Designing a minibinder against a bacterial RelE/ParE family toxin

The residue to notice first at this site is a phenylalanine. It sits on a target helix otherwise rich in lysine and arginine, with leucines and alanines between them. A binder here has two jobs: to cover greasy surface and to answer a good deal of positive charge. The target is a bacterial type II toxin-antitoxin system toxin of the RelE/ParE family; in such systems, a partner antitoxin holds the toxin in check. The binder is an 88-residue helical minibinder. Every structure here, and every gain, loss or tie, is a computational estimate, not a measurement.

Target: MKKKAIYYEDRRNRRPVEKFINGFELKIKAKVLARIEFLEGRWQELRRPYVDALQEGLYELRVIFSGNQIRVIYAYMFSDYIVLLHGIIKKTREVPQEDMLKAKNRMNDFQMRFREGRIKLPKIE

Starting design: MSEEERRRFLREFERKAREILRALRRGEMTIQQGLVRLYYLKDEYGEWIKEEAEESGDRRRARRDLRFLERVMNRVYRYIDRRLRRRR

Predicted starting complex, target first:
């Protein structure tokens, strides 16, 4: 069963993960986008080292390119969606606590706005 | 594998990259789709080149072939870069 990856949008319709990805050189951006597509099709099968569970329903997608340790924090939300919450370039082994908190706050914000009927989800297919 | 087969393999990569570029130019493929397709194309042909190098021991040829792949990829990346700049 396939899930659809979507970007978290803040209340001003900004997409921080989209901006994060678009800041990369095209070679790196291509790899990150390909790994997101792979996650969409293989989310049930993926495990370390490609993804890892964090805490409280948060997960990280791991992408390595030329020594860059790229992480995209995401959550499974709204039944059939993967919501991309926060992107970082990791300088340590663990995701810093402030980045974890940021991702958690975005997940809660998006969930709350969805319950209020304020989020329009793209069709799957 | 023969030198003839190797050249045909590299030409096939170039042809497939040009097809992606053509689809992008015609609006038949989004930039995101093109980037993902280019990644998989390079990954497939790059892995094959590395396997051939392990079997033959010819690292110099492998580096030249990988450099050829990079040159072809850069033509498509340059187009995508130009298109993205026009959207400012």
């Amino acid at each position: 069963m396939k899930k659809k990856a979507i970007y978290y949008e803040d209340r001003r319709n900004r997409r921080p993960v989209e901006k994060f990805i678009n800041g990369f050189e095209l070679k790196i951006k291509a790899k990150v986008l390909a790994r997101i597509e792979f996650l969409e099709g293989r989310w049930q099968e993926l495990r370390r080292p490609y993804v890892d569970a964090l805490q409280e329903g948060l997960y990280e997608l791991r992408v390595i390119f030329s020594g860059n340790q790229i992480r995209v924090i995401y959550a499974y939300m709204f039944s059939d969606y993967i919501v991309l919450l926060h992107g970082i370039i990791k300088k340590t082994r663990e995701v810093p606590q402030e980045d974890m908190l940021k991702a958690k706050n975005r997940m809660n914000d998006f969930q709350m706005r969805f319950r209020e009927g304020r989020i329009k989800l793209p069709k799957i297919e | 594998m023969s030198e003839e087969e190797r050249r045909r393999f590299l030409r096939e990569f170039e042809r497939k990259a040009r097809e992606i570029l053509r689809a992008l130019r015609r609006g038949e493929m989004t930039i995101q789709q093109g980037l993902v397709r280019l990644y998989y194309l390079k990954d497939e042909y790059g892995e094959w080149i590395k396997e051939e190098a392990e079997e033959s021991g010819d690292r110099r040829r492998a580096r030249r072939d990988l450099r050829f792949l990079e040159r072809v990829m850069n033509r498509v990346y340059r187009y995508i870069d130009r298109r993205l700049r026009r959207r400012r």

The phenylalanine is target F38. In the starting model, binder helix 2 supplies Q32, L35, V36, Y39 and Y40, which lie along target residues L26 to A34. Helix 3 adds E70, Y77, I80 and D81 around target L26 and K27. Each candidate below is compared with the template, meaning the best design so far.

1. The first candidate carries one substitution, E47L, on helix 2. Once the E47L variant is adopted, the binder is predicted to bind the target about as before, and the template stays unchanged. Glutamate 47 has no steady contact with the target, and neither does the leucine that replaces it. A side chain that meets nothing probably has little to change, whatever its polarity.

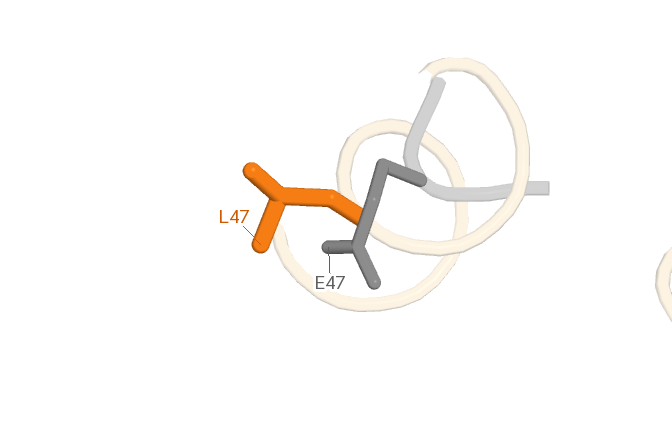
Close-up of E47L, with the old side chain in gray, the new one in orange and target residues in blue wherever they are drawn; here none is close enough to appear. Dashes in these pictures mark polar contacts in a single prediction; the description keeps to bonds found in a majority of the models.

2. The next candidate combines Q32E and Y40W, both on helix 2. Applied to the template, Q32E/Y40W is predicted to favor binding, by a plain margin, and both substitutions are carried forward. Q32 rests on target L33; E32 keeps that contact and adds a salt bridge to target K29. Y40 touches target A34 and hydrogen-bonds to its backbone, whereas W40 reaches A34 and F38 and hydrogen-bonds to E37. Negative charge facing a lysine and a larger aromatic ring near F38 are both plausible helps, but the pair is tested together, so neither earns the credit alone.

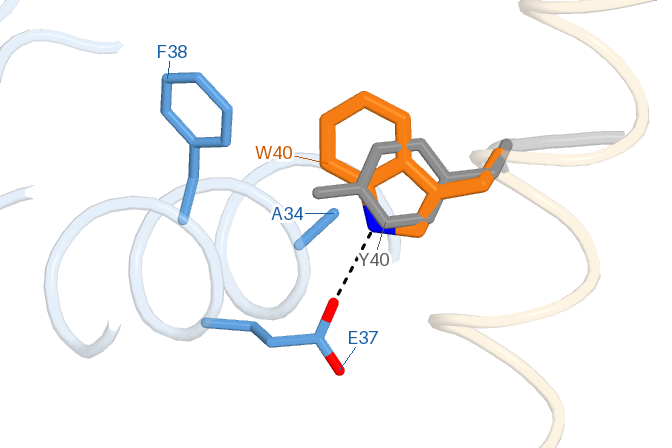
Close-up of Y40W, with target residues A34, E37 and F38.

3. This candidate joins V36F on helix 2 to E70M on helix 3. Our calculations indicate that V36F/E70M strongly disfavors complex formation with the target, so the template stands. In the template, V36 lies against target L33 and A34, while E70 forms a salt bridge with K27. The variant has no reliable predicted placement, so its new contacts cannot be read. Phenylalanine is much bulkier than valine, and methionine cannot pair with a lysine's charge; either change could be responsible.

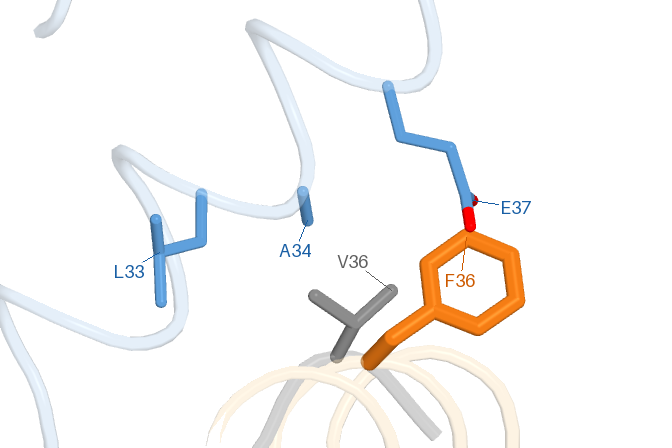
Close-up of V36F, laid onto the earlier design's pose, with target residues L33, A34 and E37.

4. Here two helix 3 positions change to leucine: N74L and Y77L. Once the N74L/Y77L variant is adopted, the binder is predicted to bind the target far more loosely, and the template is kept. N74 only grazes target K27, but Y77 covers both L26 and K27. Leucine is greasy but lacks tyrosine's ring and hydroxyl, which may matter beside a lysine. The model does not settle on a pose for the variant, and the two changes are not separated.

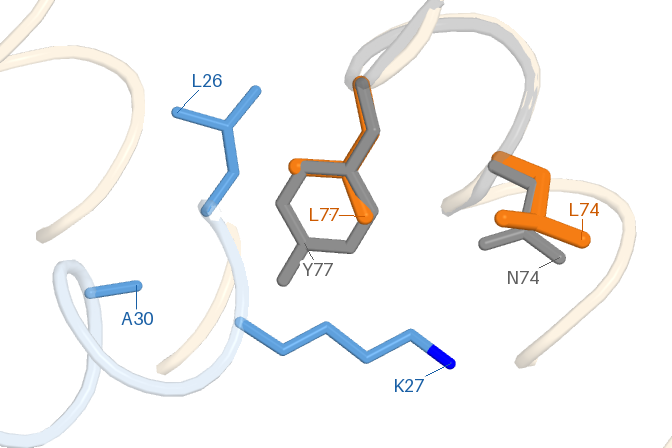
Close-up of Y77L and N74L, laid onto the earlier design's pose, with target residues L26, K27 and A30.

5. A single substitution follows, L35M, in the middle of helix 2's contact face. Applied to the template, L35M is predicted to disfavor binding, and by a large margin; leucine stays. L35 nestles against target L26, K29 and A30. Methionine is also hydrophobic, so greasiness alone does not seem to satisfy this position. Its longer, unbranched side chain may fit less well, though without a dependable pose that remains a guess.

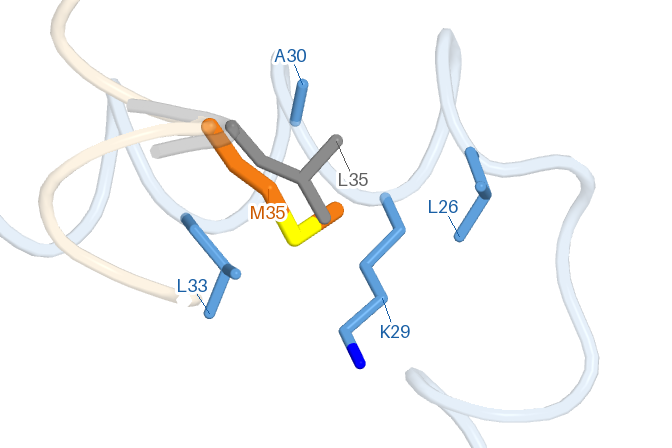
Close-up of L35M, with target residues L26, K29, A30 and L33.

6. The same leucine now becomes phenylalanine, alongside a helix 3 change: L35F/E70Q. Our calculations indicate that this pair strongly disfavors complex formation with the target, and the template is retained. L35 holds the contacts just described, and E70 holds its salt bridge to target K27. Glutamine is polar but uncharged, so it cannot keep that salt bridge. No trusted arrangement emerges for the variant, and the pair alone cannot say which substitution does the harm.

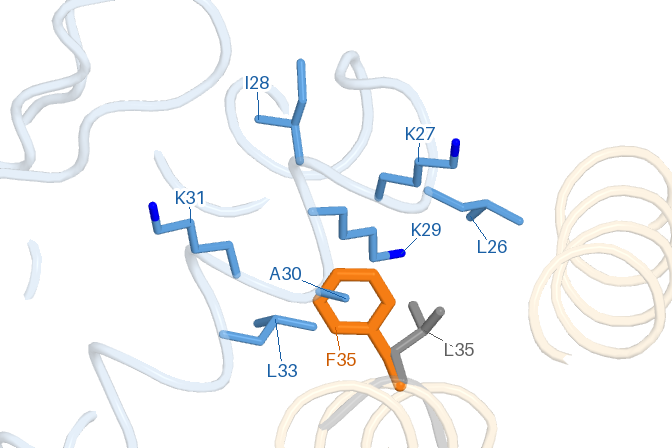
Close-up of L35F, laid onto the earlier design's pose, with target residues L26, K27, I28, K29, A30, K31 and L33.

7. This candidate changes two neighboring aromatics on helix 2, Y39K and W40M. Once the Y39K/W40M variant is adopted, the binder is predicted to bind the target far more loosely, so both aromatics stay. Y39 lies over target A30, K31 and A34; W40 covers A34 and F38 and hydrogen-bonds to E37. A lysine at 39 puts positive charge near target K31, a likely source of repulsion. The joint loss of two rings is an equally open explanation, since the model offers no firm pose.

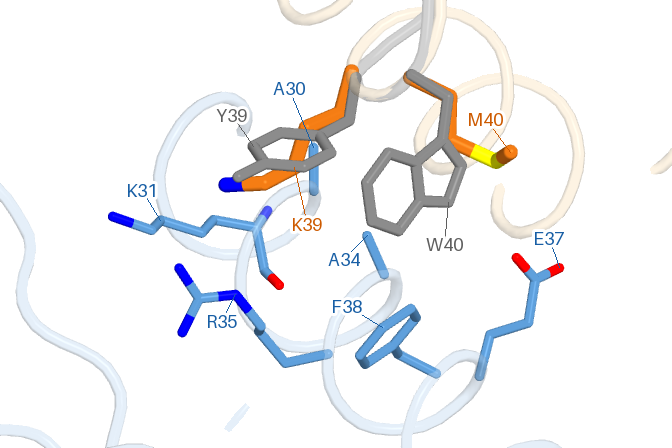
Close-up of Y39K and W40M, laid onto the earlier design's pose, with target residues A30, K31, A34, R35, E37 and F38.

8. L35F now appears on its own. Applied to the template, L35F is predicted to disfavor binding, again by a large margin, and leucine remains. This isolates the ring: with E70 intact, phenylalanine at 35 is enough for a severe predicted loss. The original leucine touches target L26, K29 and A30, and a bulkier aromatic may not fit in the same space. The variant's own contacts are too uncertain to check this.

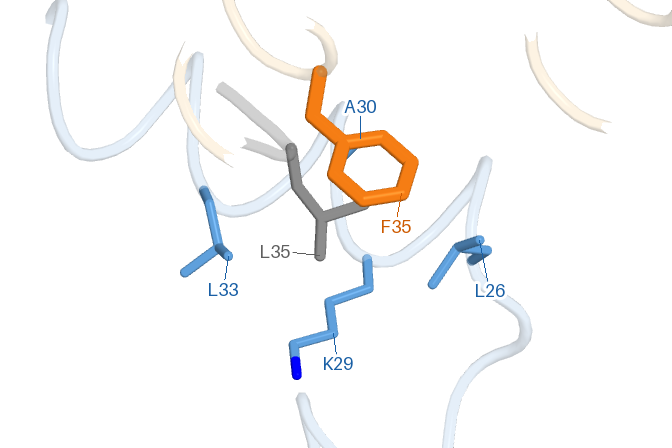
Close-up of L35F, with target residues L26, K29, A30 and L33.

9. The next pair is Y39W on helix 2 with I80T on helix 3. Our calculations indicate that Y39W/I80T strongly disfavors complex formation with the target, and the template is unchanged. Y39 spans target A30, K31 and A34, while I80 rests on L26. Tryptophan keeps an aromatic ring but is larger, and threonine is smaller and more polar than isoleucine. Either could hurt, and the unsettled pose does not tell them apart.

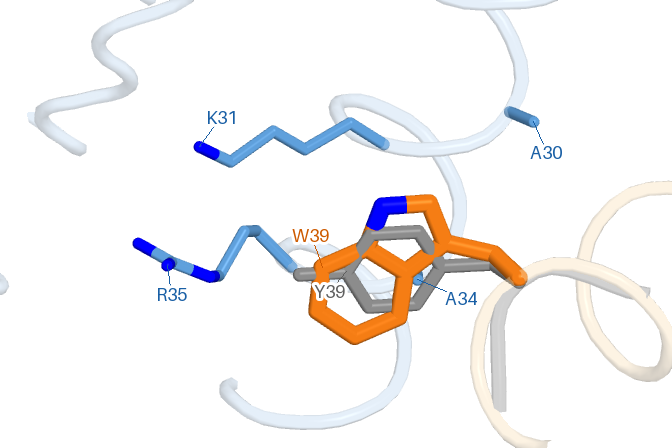
Close-up of Y39W, with target residues A30, K31, A34 and R35.

10. This candidate pairs E32Q with L35M. Once the E32Q/L35M variant is adopted, the binder is predicted to bind the target far more loosely, and the template keeps both residues. E32 contributes a salt bridge to target K29 and contact with L33; glutamine has no charge to offer that lysine. However, L35M alone already brings a large predicted loss, so this result says little about position 32.

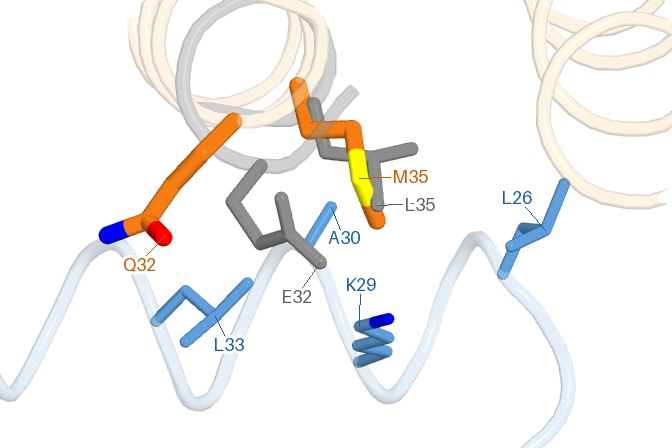
Close-up of L35M and E32Q, with target residues L26, K29, A30 and L33.

11. Position 39 is now tested alone, with Y39D. Applied to the template, Y39D is predicted to disfavor binding, strongly, and tyrosine stays. An aspartate might look attractive next to target K31, yet the tyrosine also covers A30 and A34. Small and charged, aspartate probably cannot replace that broad nonpolar contact. The variant's pose is not dependable enough to show what it does instead.

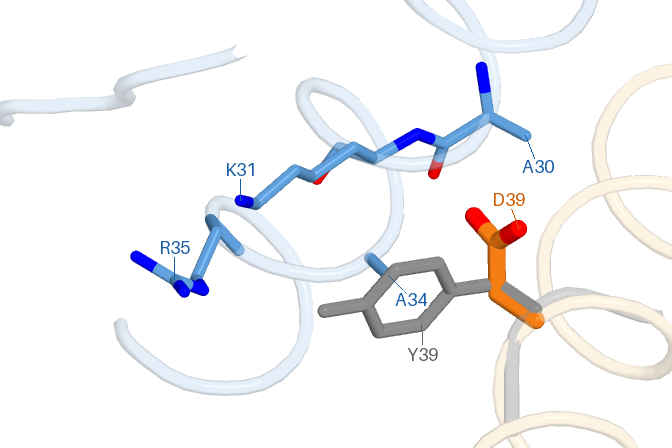
Close-up of Y39D, laid onto the earlier design's pose, with target residues A30, K31, A34 and R35.

12. Here V36W on helix 2 comes with Y77K on helix 3. Our calculations indicate that V36W/Y77K strongly disfavors complex formation with the target, leaving the template as it is. V36 sits against target L33 and A34, and Y77 against L26 and K27. Tryptophan is far larger than valine, and a lysine at 77 sets positive charge near target K27. Both are reasonable suspects, and with no trustworthy pose neither can be singled out.

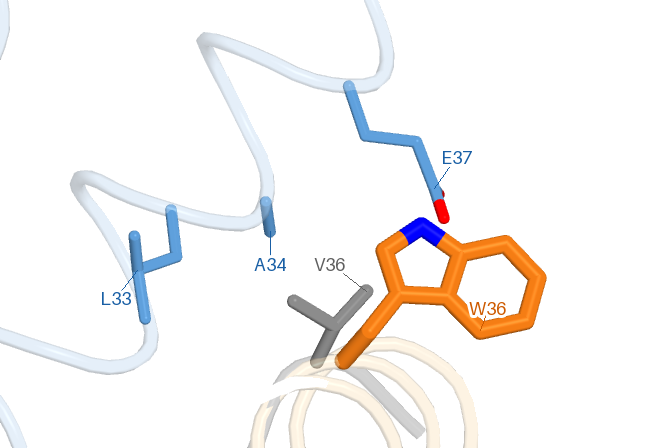
Close-up of V36W, laid onto the earlier design's pose, with target residues L33, A34 and E37.

13. A lone substitution, E44V, replaces a charged helix 2 residue with a small hydrophobic one. Once the E44V variant is adopted, the binder is predicted to bind the target much more tightly, and V44 joins the template. E44 has no steady target contact, whereas V44 rests on F38. A nonpolar side chain plausibly suits that phenylalanine better than a charge does. The whole pose also shifts: E32 moves from target L33 to L26, L35 trades K29 for K27, V36 gains A30 and Y39 gives up A34. The benefit may therefore not be local.

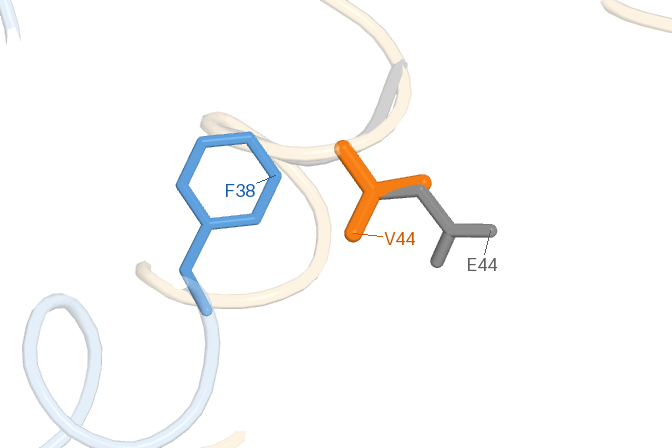
Close-up of E44V, with the old binder laid onto the new pose and target residue F38.

14. With the new template, two helix 2 positions change: Y39Q and E54Y. Applied to the template, Y39Q/E54Y is predicted to disfavor binding by a large margin, so neither is kept. Y39 now lies against target A30 and K31, and E54 only skims R47. Glutamine is polar and lacks the aromatic ring, while tyrosine at 54 removes a negative charge near an arginine. The prediction supplies no solid pose and no way to divide the blame.

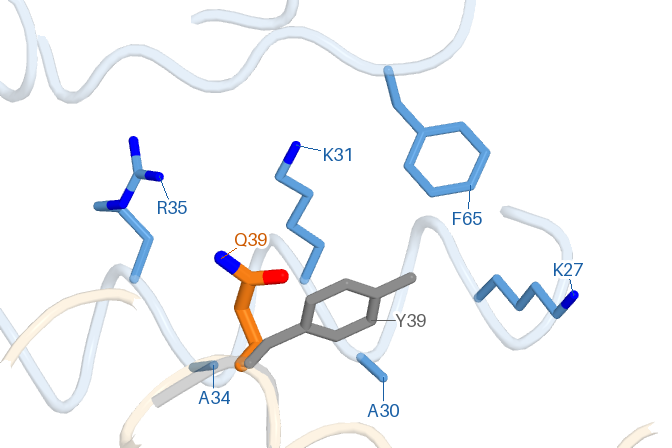
Close-up of Y39Q, laid onto the earlier design's pose, with target residues K27, A30, K31, A34, R35 and F65.

15. This candidate removes two acids, D43Y on helix 2 and D81Q on helix 3. Our calculations indicate that D43Y/D81Q strongly disfavors complex formation with the target, and both aspartates stay. D43 touches target R35 and F38 and forms a salt bridge with R35; Y43 touches K31, A34, R35 and F38, with a hydrogen bond to R35. D81 has a salt bridge to K27, but Q81 has no steady contact. More contacts at 43 thus accompany a worse prediction, perhaps because two negative charges facing basic residues are gone. The pair leaves their shares unknown.

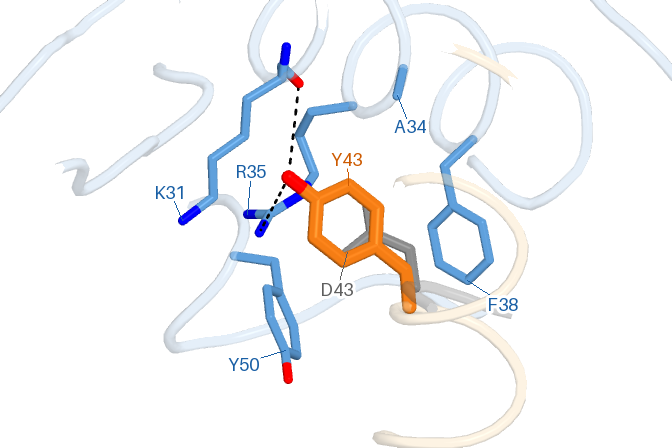
Close-up of D43Y, with target residues K31, A34, R35, F38 and Y50.

16. Next come W40Y, which restores the starting tyrosine, and E47L, seen earlier in a different pose. Once the W40Y/E47L variant is adopted, the binder is predicted to bind the target more tightly, by a plain margin, and both enter the template. Y40 keeps W40's contacts with target E37 and F38. L47, like E47 in this pose, touches F38 and Y50, and its backbone now hydrogen-bonds to Y50. Leucine's nonpolar side chain may suit those two rings better, but the credit is shared. The gain comes despite the loss of a salt bridge between binder E51 and target R42.

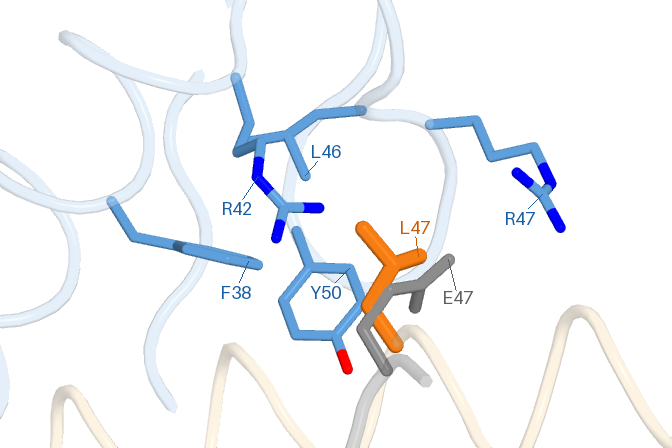
Close-up of E47L, with target residues F38, R42, L46, R47 and Y50.

17. A single change on helix 1 follows, R11A. Applied to the template, R11A is predicted to be roughly binding-neutral, and arginine 11 is kept. Neither the arginine nor the alanine has a steady contact with the target. The simplest inference is that this position lies outside the interface.

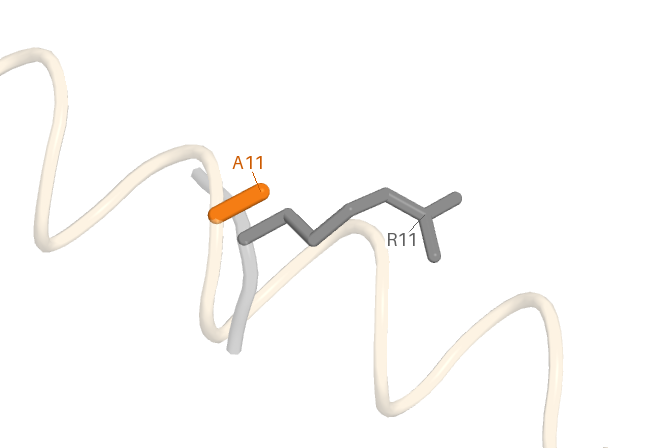
Close-up of R11A, where no target residue is close enough to be drawn.

18. This candidate turns two acids into their amides, E51Q on helix 2 and D81N on helix 3. Our calculations indicate that E51Q/D81N is about neutral toward complex formation with the target, so the template stays. E51 sits near target E45, an unfavorable pairing of like charges, and Q51 hydrogen-bonds to E45 instead. D81 gives up its salt bridge to K27, but N81 keeps a hydrogen bond there. A small gain and a small loss may cancel, though the contacts cannot prove it.

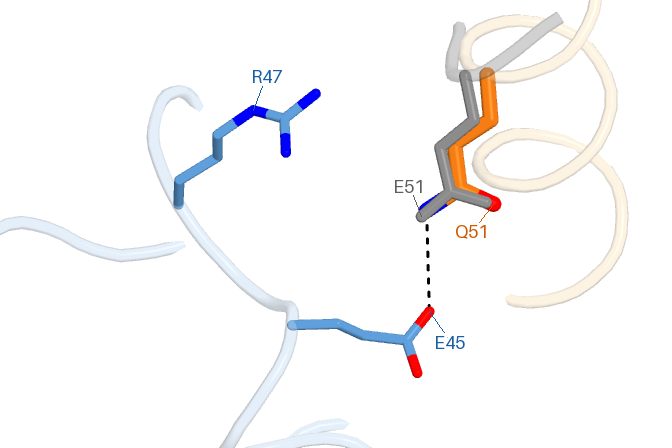
Close-up of E51Q, with target residues E45 and R47.

The overall best is the candidate from paragraph 16. It differs from the start by Q32E, E44V and E47L, with position 40 back to tyrosine, and its predicted binding is far better than the starting design's.

Final design: MSEEERRRFLREFERKAREILRALRRGEMTIEQGLVRLYYLKDVYGLWIKEEAEESGDRRRARRDLRFLERVMNRVYRYIDRRLRRRR

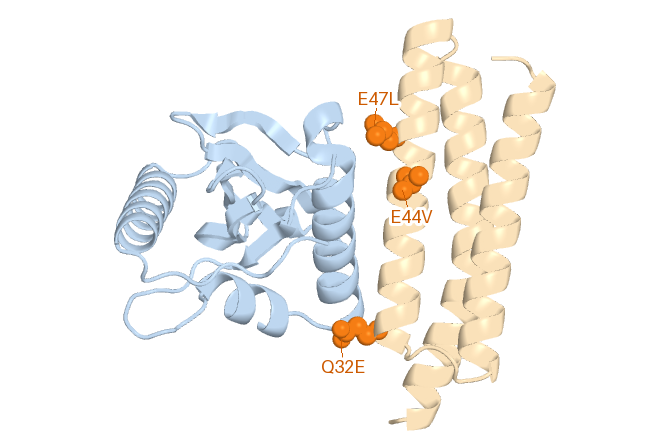
The whole final complex, with the target in pale blue, the binder in pale orange and the side chains that differ from the start as orange spheres.

What does this target want from a binder? The predictions favor a helix 2 that is nonpolar where it meets target L26, A30, L33, A34 and F38, and acidic where it meets the basic residues. Position 35 wants leucine: methionine and phenylalanine each fail alone. Position 39 wants tyrosine; aspartate fails alone, while lysine, tryptophan and glutamine fail in company. Valine is the safe choice at 36, although phenylalanine and tryptophan were tried only alongside other changes.

Around F38, valine at 44 has the clearest support, as a single change with a large predicted gain. Leucine at 47 looks useful once the pose brings it near F38 and Y50, but not before. Position 40 accepts tyrosine or tryptophan in designs that improve.

For charge, the models favor glutamate at 32 near K29 and aspartate at 43 near R35, though neither was tested alone. At 81, asparagine appears tolerable where glutamine is doubtful, again only from paired changes. On helix 3, E70, Y77 and I80 are best left alone on present evidence, but they were altered only in pairs and in the earlier pose, and the final model no longer shows them as main contacts. Above all, avoid swapping the central leucine or tyrosine, placing lysine beside the target's lysines, or judging a substitution by its number of contacts alone.